An arginine juts from a loop of the target, an SCP2 domain-containing protein from unclassified Chloroflexota, and faces an acidic stretch of a 65-residue helical minibinder. All structures and outcomes described here are computed predictions, untested by experiment.

Target sequence: MENFMVDITVEKLIYVLPKVFIPENAKNTRANIQIIATGTEGGEWGIRIIDHTCSVEEGQIENPDFSLIATTDDILKIFLGELDPLRAYMKGKIQFKGRIKHALEITELFSTNKSQIEAMISIED

Starting binder: DPERHRRLVADILETRPPGEYEAGLRIHRRIRRLGRPSPEDARNFERFLRLLAAIEDEADRIMAA

Modelled complex:
Amino acid sequence: MENFMVDITVEKLIYVLPKVFIPENAKNTRANIQIIATGTEGGEWGIRIIDHTCSVEEGQIENPDFSLIATTDDILKIFLGELDPLRAYMKGKIQFKGRIKHALEITELFSTNKSQIEAMISIED
Amino acid sequence: DPERHRRLVADILETRPPGEYEAGLRIHRRIRRLGRPSPEDARNFERFLRLLAAIEDEADRIMAA
């Protein structure tokens, strides 16, 4: 069961993040987050959180508050709740730029429900 | 050097009682699964975040030396 029946790519995941964003958990959070996905189907995306809203864009963003650098597989696992970002960092599987506590706080802002994520990806097609 | 910083954080964390780290991870995973912490989990997770911040501060201090 390690492979998904629906092919979820990092690009597809990133672009549905606004649809699975949990505004109630954002409180007063304001963050510009850089995602750098290495390996097959990799790339760079920005996630902007402000005023209980979330938007995404392709490419490098200016002066990110936090950057996550990881393989496409590890990024998928983090956002699907299958890989603990702190444990992955401690093992050297991923790299952060910024404070570790912010990485943990940010992961609370998005649903890890795989069925919901897959449904949103299918609708956005 | 980000890798040296990571190893230092890991080394400092390993000097702590091993249950502290695992307890914090369990709370974090519960919060992510449920979407909302209980009041007890919120207090314990805040304590865990303060521990991590202190460890990061110590690592920064050592790297600057």
């Amino acid at each position: 069961m390690e492979n998904f029946m629906v092919d979820i790519t990092v690009e597809k995941l990133i672009y549905v993040l606004p649809k699975v964003f949990i505004p109630e958990n954002a409180k007063n959070t304001r963050a510009n987050i850089q995602i750098i996905a290495t390996g097959t189907e990799g790339g760079e995306w920005g996630i902007r959180i402000i005023d209980h809203t979330c938007s995404v864009e392709e490419g490098q963003i200016e002066n990110p508050d936090f950057s996550l650098i990881a393989t496409t597989d590890d990024i998928l696992k983090i956002f699907l709740g299958e890989l603990d970002p702190l444990r992955a960092y401690m093992k050297g599987k991923i790299q952060f730029k910024g404070r570790i506590k912010h990485a943990l706080e940010i992961t609370e802002l998005f649903s890890t429900n795989k069925s919901q994520i897959e449904a949103m990806i299918s609708i956005e097609d | 050097d980000p890798e040296r910083h990571r190893r230092l954080v890991a080394d400092i964390l390993e000097t702590r009682p091993p249950g502290e780290y695992e307890a914090g991870l369990r709370i974090h995973r519960r919060i992510r699964r449920l979407g909302r912490p209980s009041p007890e989990d919120a207090r314990n997770f805040e304590r865990f975040l303060r521990l991590l911040a202190a460890i990061e501060d110590e690592a920064d201090r050592i790297m600057a030396a």

That arginine is the target's Arg99, and it meets binder helix 3. Helix 1 lies against target Tyr89 and Met90, while helix 2 crosses target Leu86, Leu104 and Thr107. Each step alters the parent sequence, meaning the best binder so far. Substitutions are always in the binder, and residues numbered above 65 always belong to the target.

The first step combines I31V and E56A. Ile31, in helix 2, rests on target Glu108. Glu56, in helix 3, forms a salt bridge with Arg99 and a hydrogen bond to the Ile100 backbone. The pair is predicted to impair binding severely. No reliable binding arrangement emerges. Losing the carboxylate is a plausible cause, but the two effects cannot be separated.

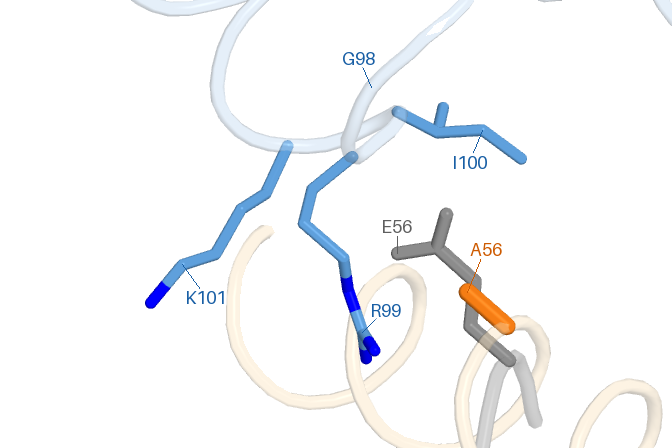
E56A overlaid on the parent's pose near target Gly98, Arg99, Ile100 and Lys101, with the old side chain gray, the new one orange and target residues blue. Here and below, any dashes link polar atoms that lie close in one sampled model; the discussion ignores those that don't recur across predictions.

Next, A53D replaces a helix 3 alanine whose backbone hydrogen-bonds to target Arg99. This is expected to help, and it enters the parent sequence. Asp53 keeps that bond and adds salt bridges to Arg99 and Lys101, so the gain probably comes from matching their positive charge.

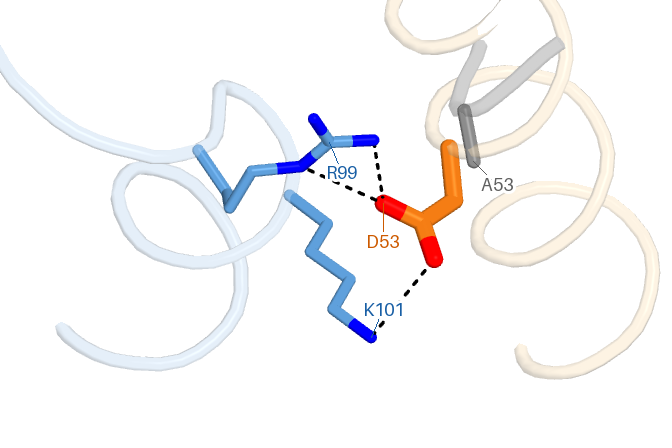
A53D beside target Arg99 and Lys101.

R32H and D53N change that aspartate and helix 2's Arg32, which bonds to the target's Ile78 backbone and touches Thr107 and Thr112. The step is computed to be unfavorable. His32 bonds to Thr112 but misses Ile78, while Asn53 retains hydrogen bonding to Arg99 without the salt bridges. Either loss could matter.

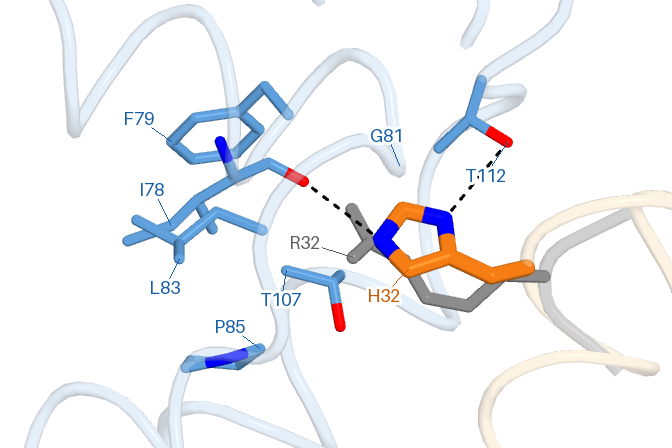
R32H among target Ile78, Gly81, Thr107 and Thr112.

V9Y enlarges a helix 1 valine touching target Tyr89 and Ile100, and L49D replaces a helix 3 leucine lying against Lys101, Leu104 and Glu105. Together they are expected to hurt. Tyr9 adds contact with Met90, and Asp49 pairs with Lys101 but leaves Leu104 and Glu105. The salt bridge may not repay the lost packing.

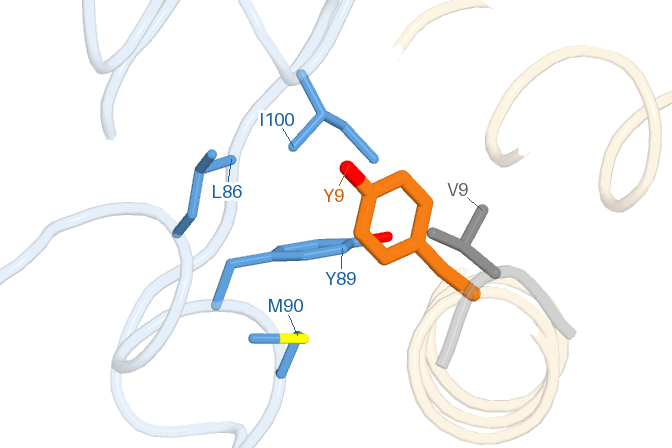
V9Y near target Leu86, Tyr89, Met90 and Ile100.

P2L comes with D60E. Pro2, in helix 1, has no lasting target contact, and Asp60, in helix 3, pairs with Arg99. Binding is predicted to improve, and both substitutions are kept. Leu2 now lies against Lys97, while Glu60 preserves the salt bridge. The added packing is a likely contributor, though the longer acid may also help.

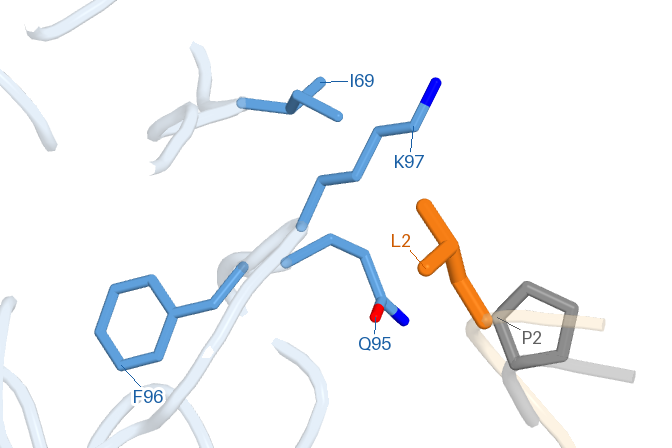
P2L near target Gln95, Phe96 and Lys97.

R6H and A10V both fall in helix 1. Arg6 bonds to the backbones of target Tyr89 and Met90 and touches Gly92, while Ala10 touches Met90. The combination is computed to be unfavorable. Val10 still meets Met90, but His6 holds only Tyr89, suggesting that histidine lacks the reach.

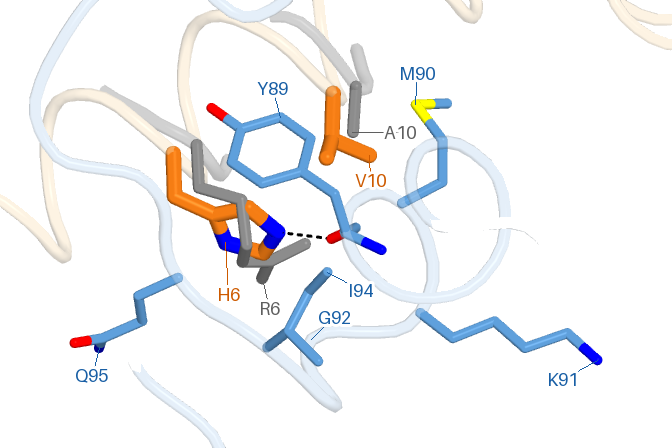
R6H and A10V beside target Tyr89, Met90 and Gly92.

E22P and E56K replace the acids paired with target Arg87 and Arg99, respectively. They are expected to hurt greatly. The binder shifts, Pro22 makes no stable contact, and Lys56 bonds to the Gly98 backbone with its charge close to Arg99. Repulsion there and proline's strain on helix 2 could both contribute.

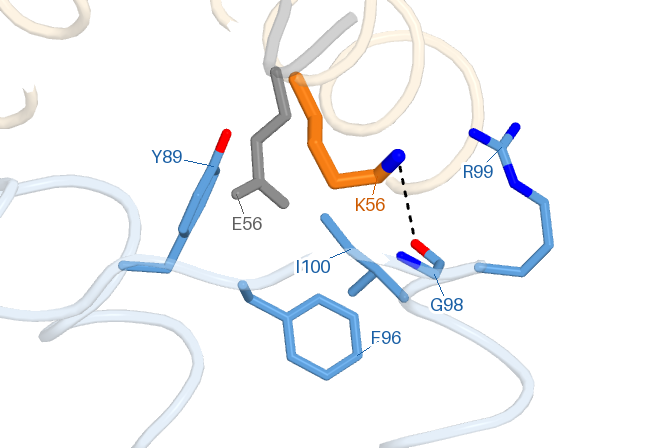
E56K near target Tyr89, Phe96, Gly98, Arg99 and Ile100, with the parent overlaid on the new pose.

E14L, in helix 1, and P37R, in the loop after helix 2, alter residues with no steady target partner. This step is predicted to improve binding, and both join the parent sequence. Leu14 settles against Met90, and Arg37 forms a salt bridge with Glu108. Each suits its partner's chemistry, so neither can take sole credit.

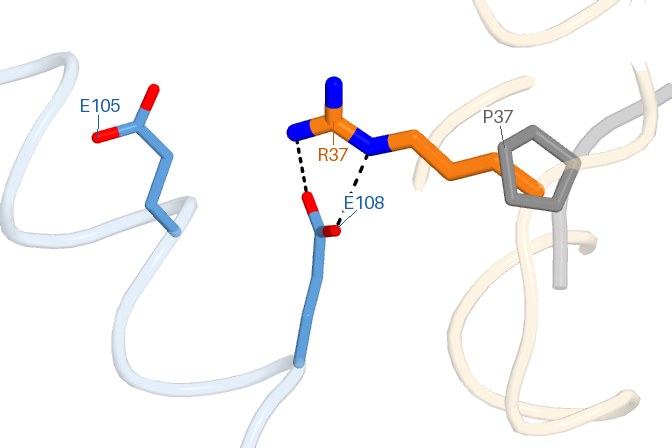
P37R near target Glu105 and Glu108.

R6K changes only the arginine that bonds to the target's Tyr89 and Met90 backbones. Although charge is conserved, it is computed to be strongly unfavorable. Lys6 touches Tyr89 but makes neither bond. The position apparently depends on arginine's branched guanidinium group, which can donate hydrogen bonds to neighboring carbonyls at once.

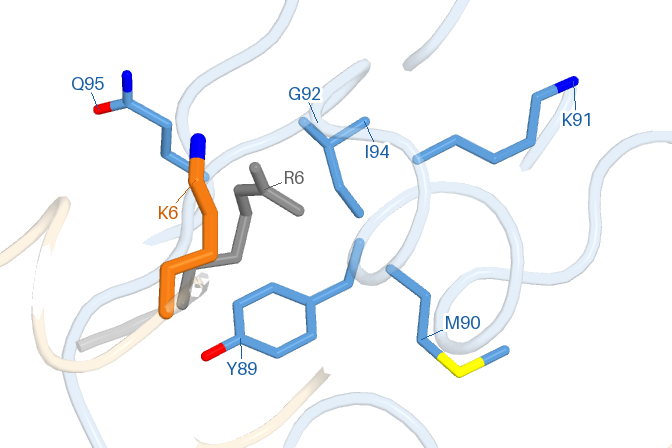
R6K beside target Tyr89, Met90 and Gly92.

P17Y replaces a proline in the loop after helix 1 that makes no lasting target contact. It is expected to help and is carried forward. Tyr17 also stays clear of the target. Elsewhere, binder Leu25 gains contact with Asp84, while Glu22 loses its salt bridge and Leu49 leaves Leu104. These contacts do not explain the gain.

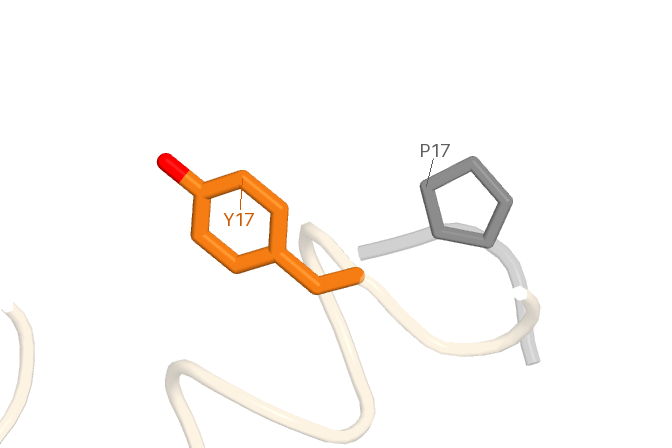
P17Y with the parent overlaid on the new pose and no target residue close enough to draw.

E56P replaces the glutamate that engages target Arg99 and the Ile100 backbone. It is predicted to impair binding. Pro56 merely touches Ile100, so the lost polar contacts are a likely cause, perhaps along with distortion of helix 3.

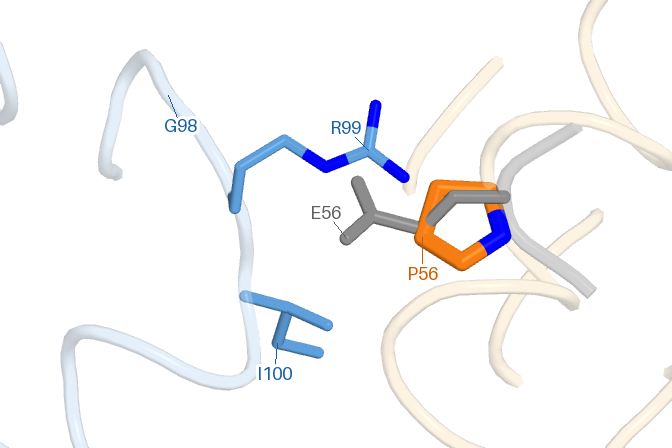
E56P beside target Gly98, Arg99 and Ile100.

H28M and R29E alter neighbors in helix 2. His28 bonds to target Thr107 and the Leu104 backbone, and Arg29 pairs with Asp84. The result is computed to be highly unfavorable. Met28 lies against Pro85, Leu86 and Leu104 without hydrogen bonds, and Glu29 has no partner. Nonpolar packing seems unable to replace the combined polar contacts.

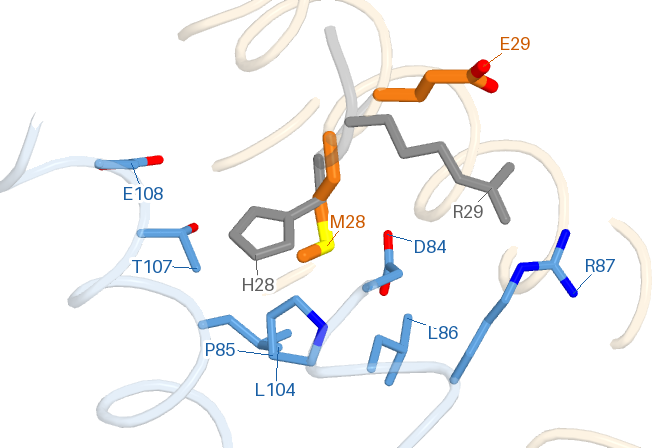
H28M and R29E near target Asp84, Pro85, Leu104 and Thr107.

E56R returns to the acid paired with target Arg99. On its own, it is expected to hurt badly. Arg56 bonds to Tyr89 and the Gly98 backbone, abandoning Arg99 and Ile100, and binder His28 loses its hydrogen bonds too. Reversing this charge may disturb how the whole binder sits.

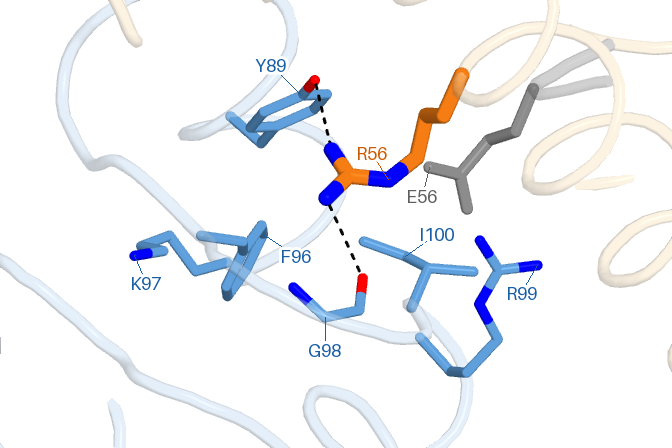
E56R among target Tyr89, Gly98, Arg99 and Ile100.

E22Q neutralizes a helix 2 glutamate that now only grazes target Arg87. Predicted binding is essentially unchanged, and the parent sequence stands. Gln22 has no stable contact, suggesting that this charge contributes little here.

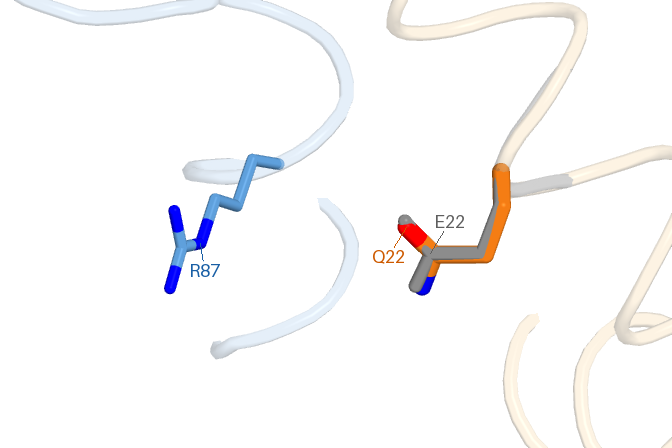
E22Q near target Arg87.

R6V removes the arginine bonded to the target's Met90 backbone, and E60W replaces an acid paired with Arg99. Together they are predicted to impair binding sharply. Val6 touches only Tyr89, Trp60 finds no partner, and binder Leu2 leaves Lys97. The earlier R6K result suggests that losing Arg6 could account for much of this.

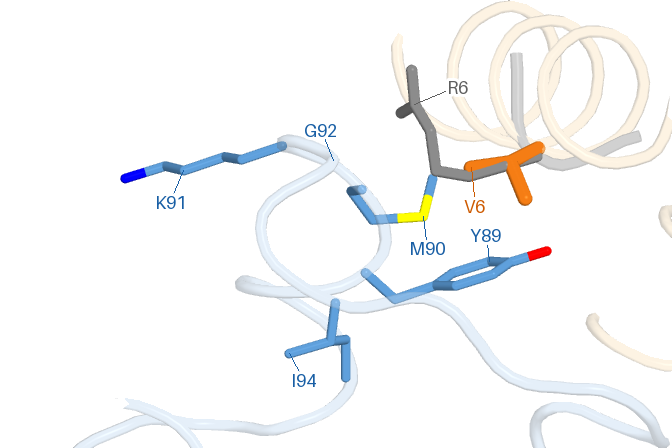
R6V beside target Tyr89, Met90 and Gly92.

A10N changes the alanine touching target Met90, and L25Y changes a helix 2 leucine lying across Asp84, Leu86 and Arg87. The pair is computed to be unfavorable. Asn10 still meets Met90. Tyr25 bonds to Arg87 but leaves Leu86, and binder Arg29 loses Asp84. These larger, more polar residues may fit the nonpolar patch poorly.

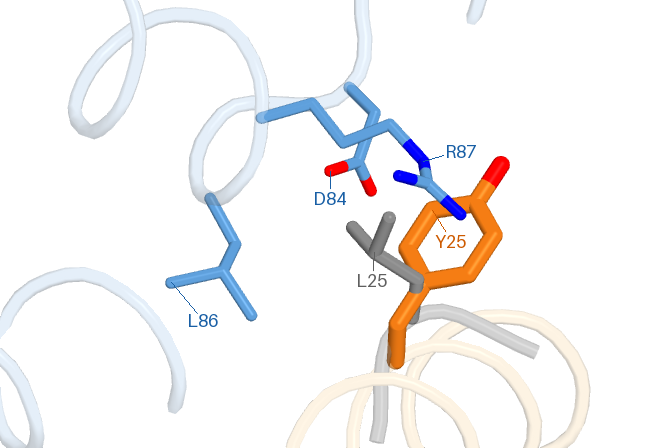
L25Y near target Asp84, Leu86 and Arg87.

R32H, now alone, replaces the arginine that bonds to the target's Ile78 backbone and to Thr112. It is expected to hurt. His32 bonds to Thr107 and touches Glu108, but misses Ile78 as it did before, which points to insufficient reach.

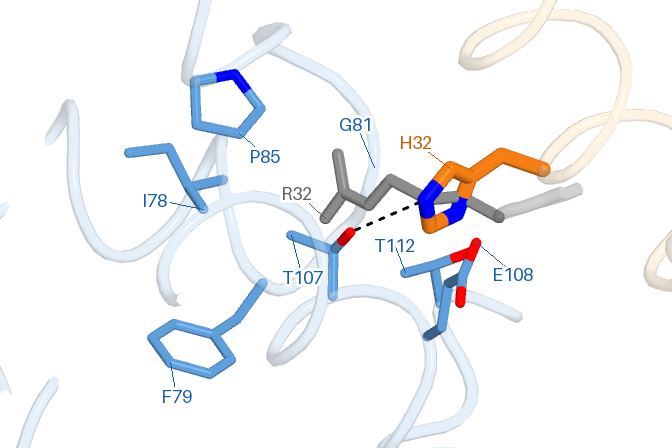
R32H among target Ile78, Thr107, Glu108 and Thr112.

The best design carries P2L, E14L, P17Y, P37R, A53D and D60E. It is predicted to bind far better than the starting binder, with a confidently modelled interface.

Final binder: DLERHRRLVADILLTRYPGEYEAGLRIHRRIRRLGRRSPEDARNFERFLRLLDAIEDEAERIMAA

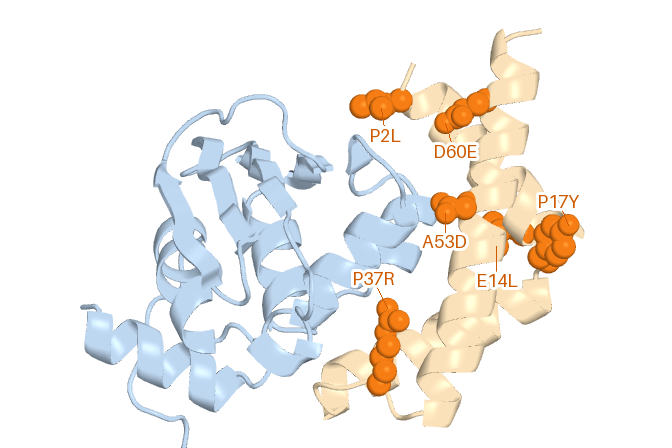
The final complex, with the target pale blue, the binder pale orange and side chains that differ from the start as orange spheres.

The predictions favor an acidic face on helix 3, with Asp53, Glu56, Asp57 and Glu60 around target Arg99 and Asp53 also reaching Lys101. They favor side chains that hydrogen-bond to the target's backbone: arginine at binder positions 6 and 32, glutamate at 56, and probably histidine at 28, which is changed only alongside Arg29.

Paired substitutions give more tentative support to nonpolar binder residues at 2, 14, 25 and 49, and to arginines at 29 and 37 facing target Asp84 and Glu108. Tyrosine at 17 is favored for reasons the contacts leave unclear, and position 22 tolerates glutamine. The changes to avoid are a positive charge or proline at 56, shorter replacements for Arg6 or Arg32, and probably polar residues in place of Leu25 or Leu49.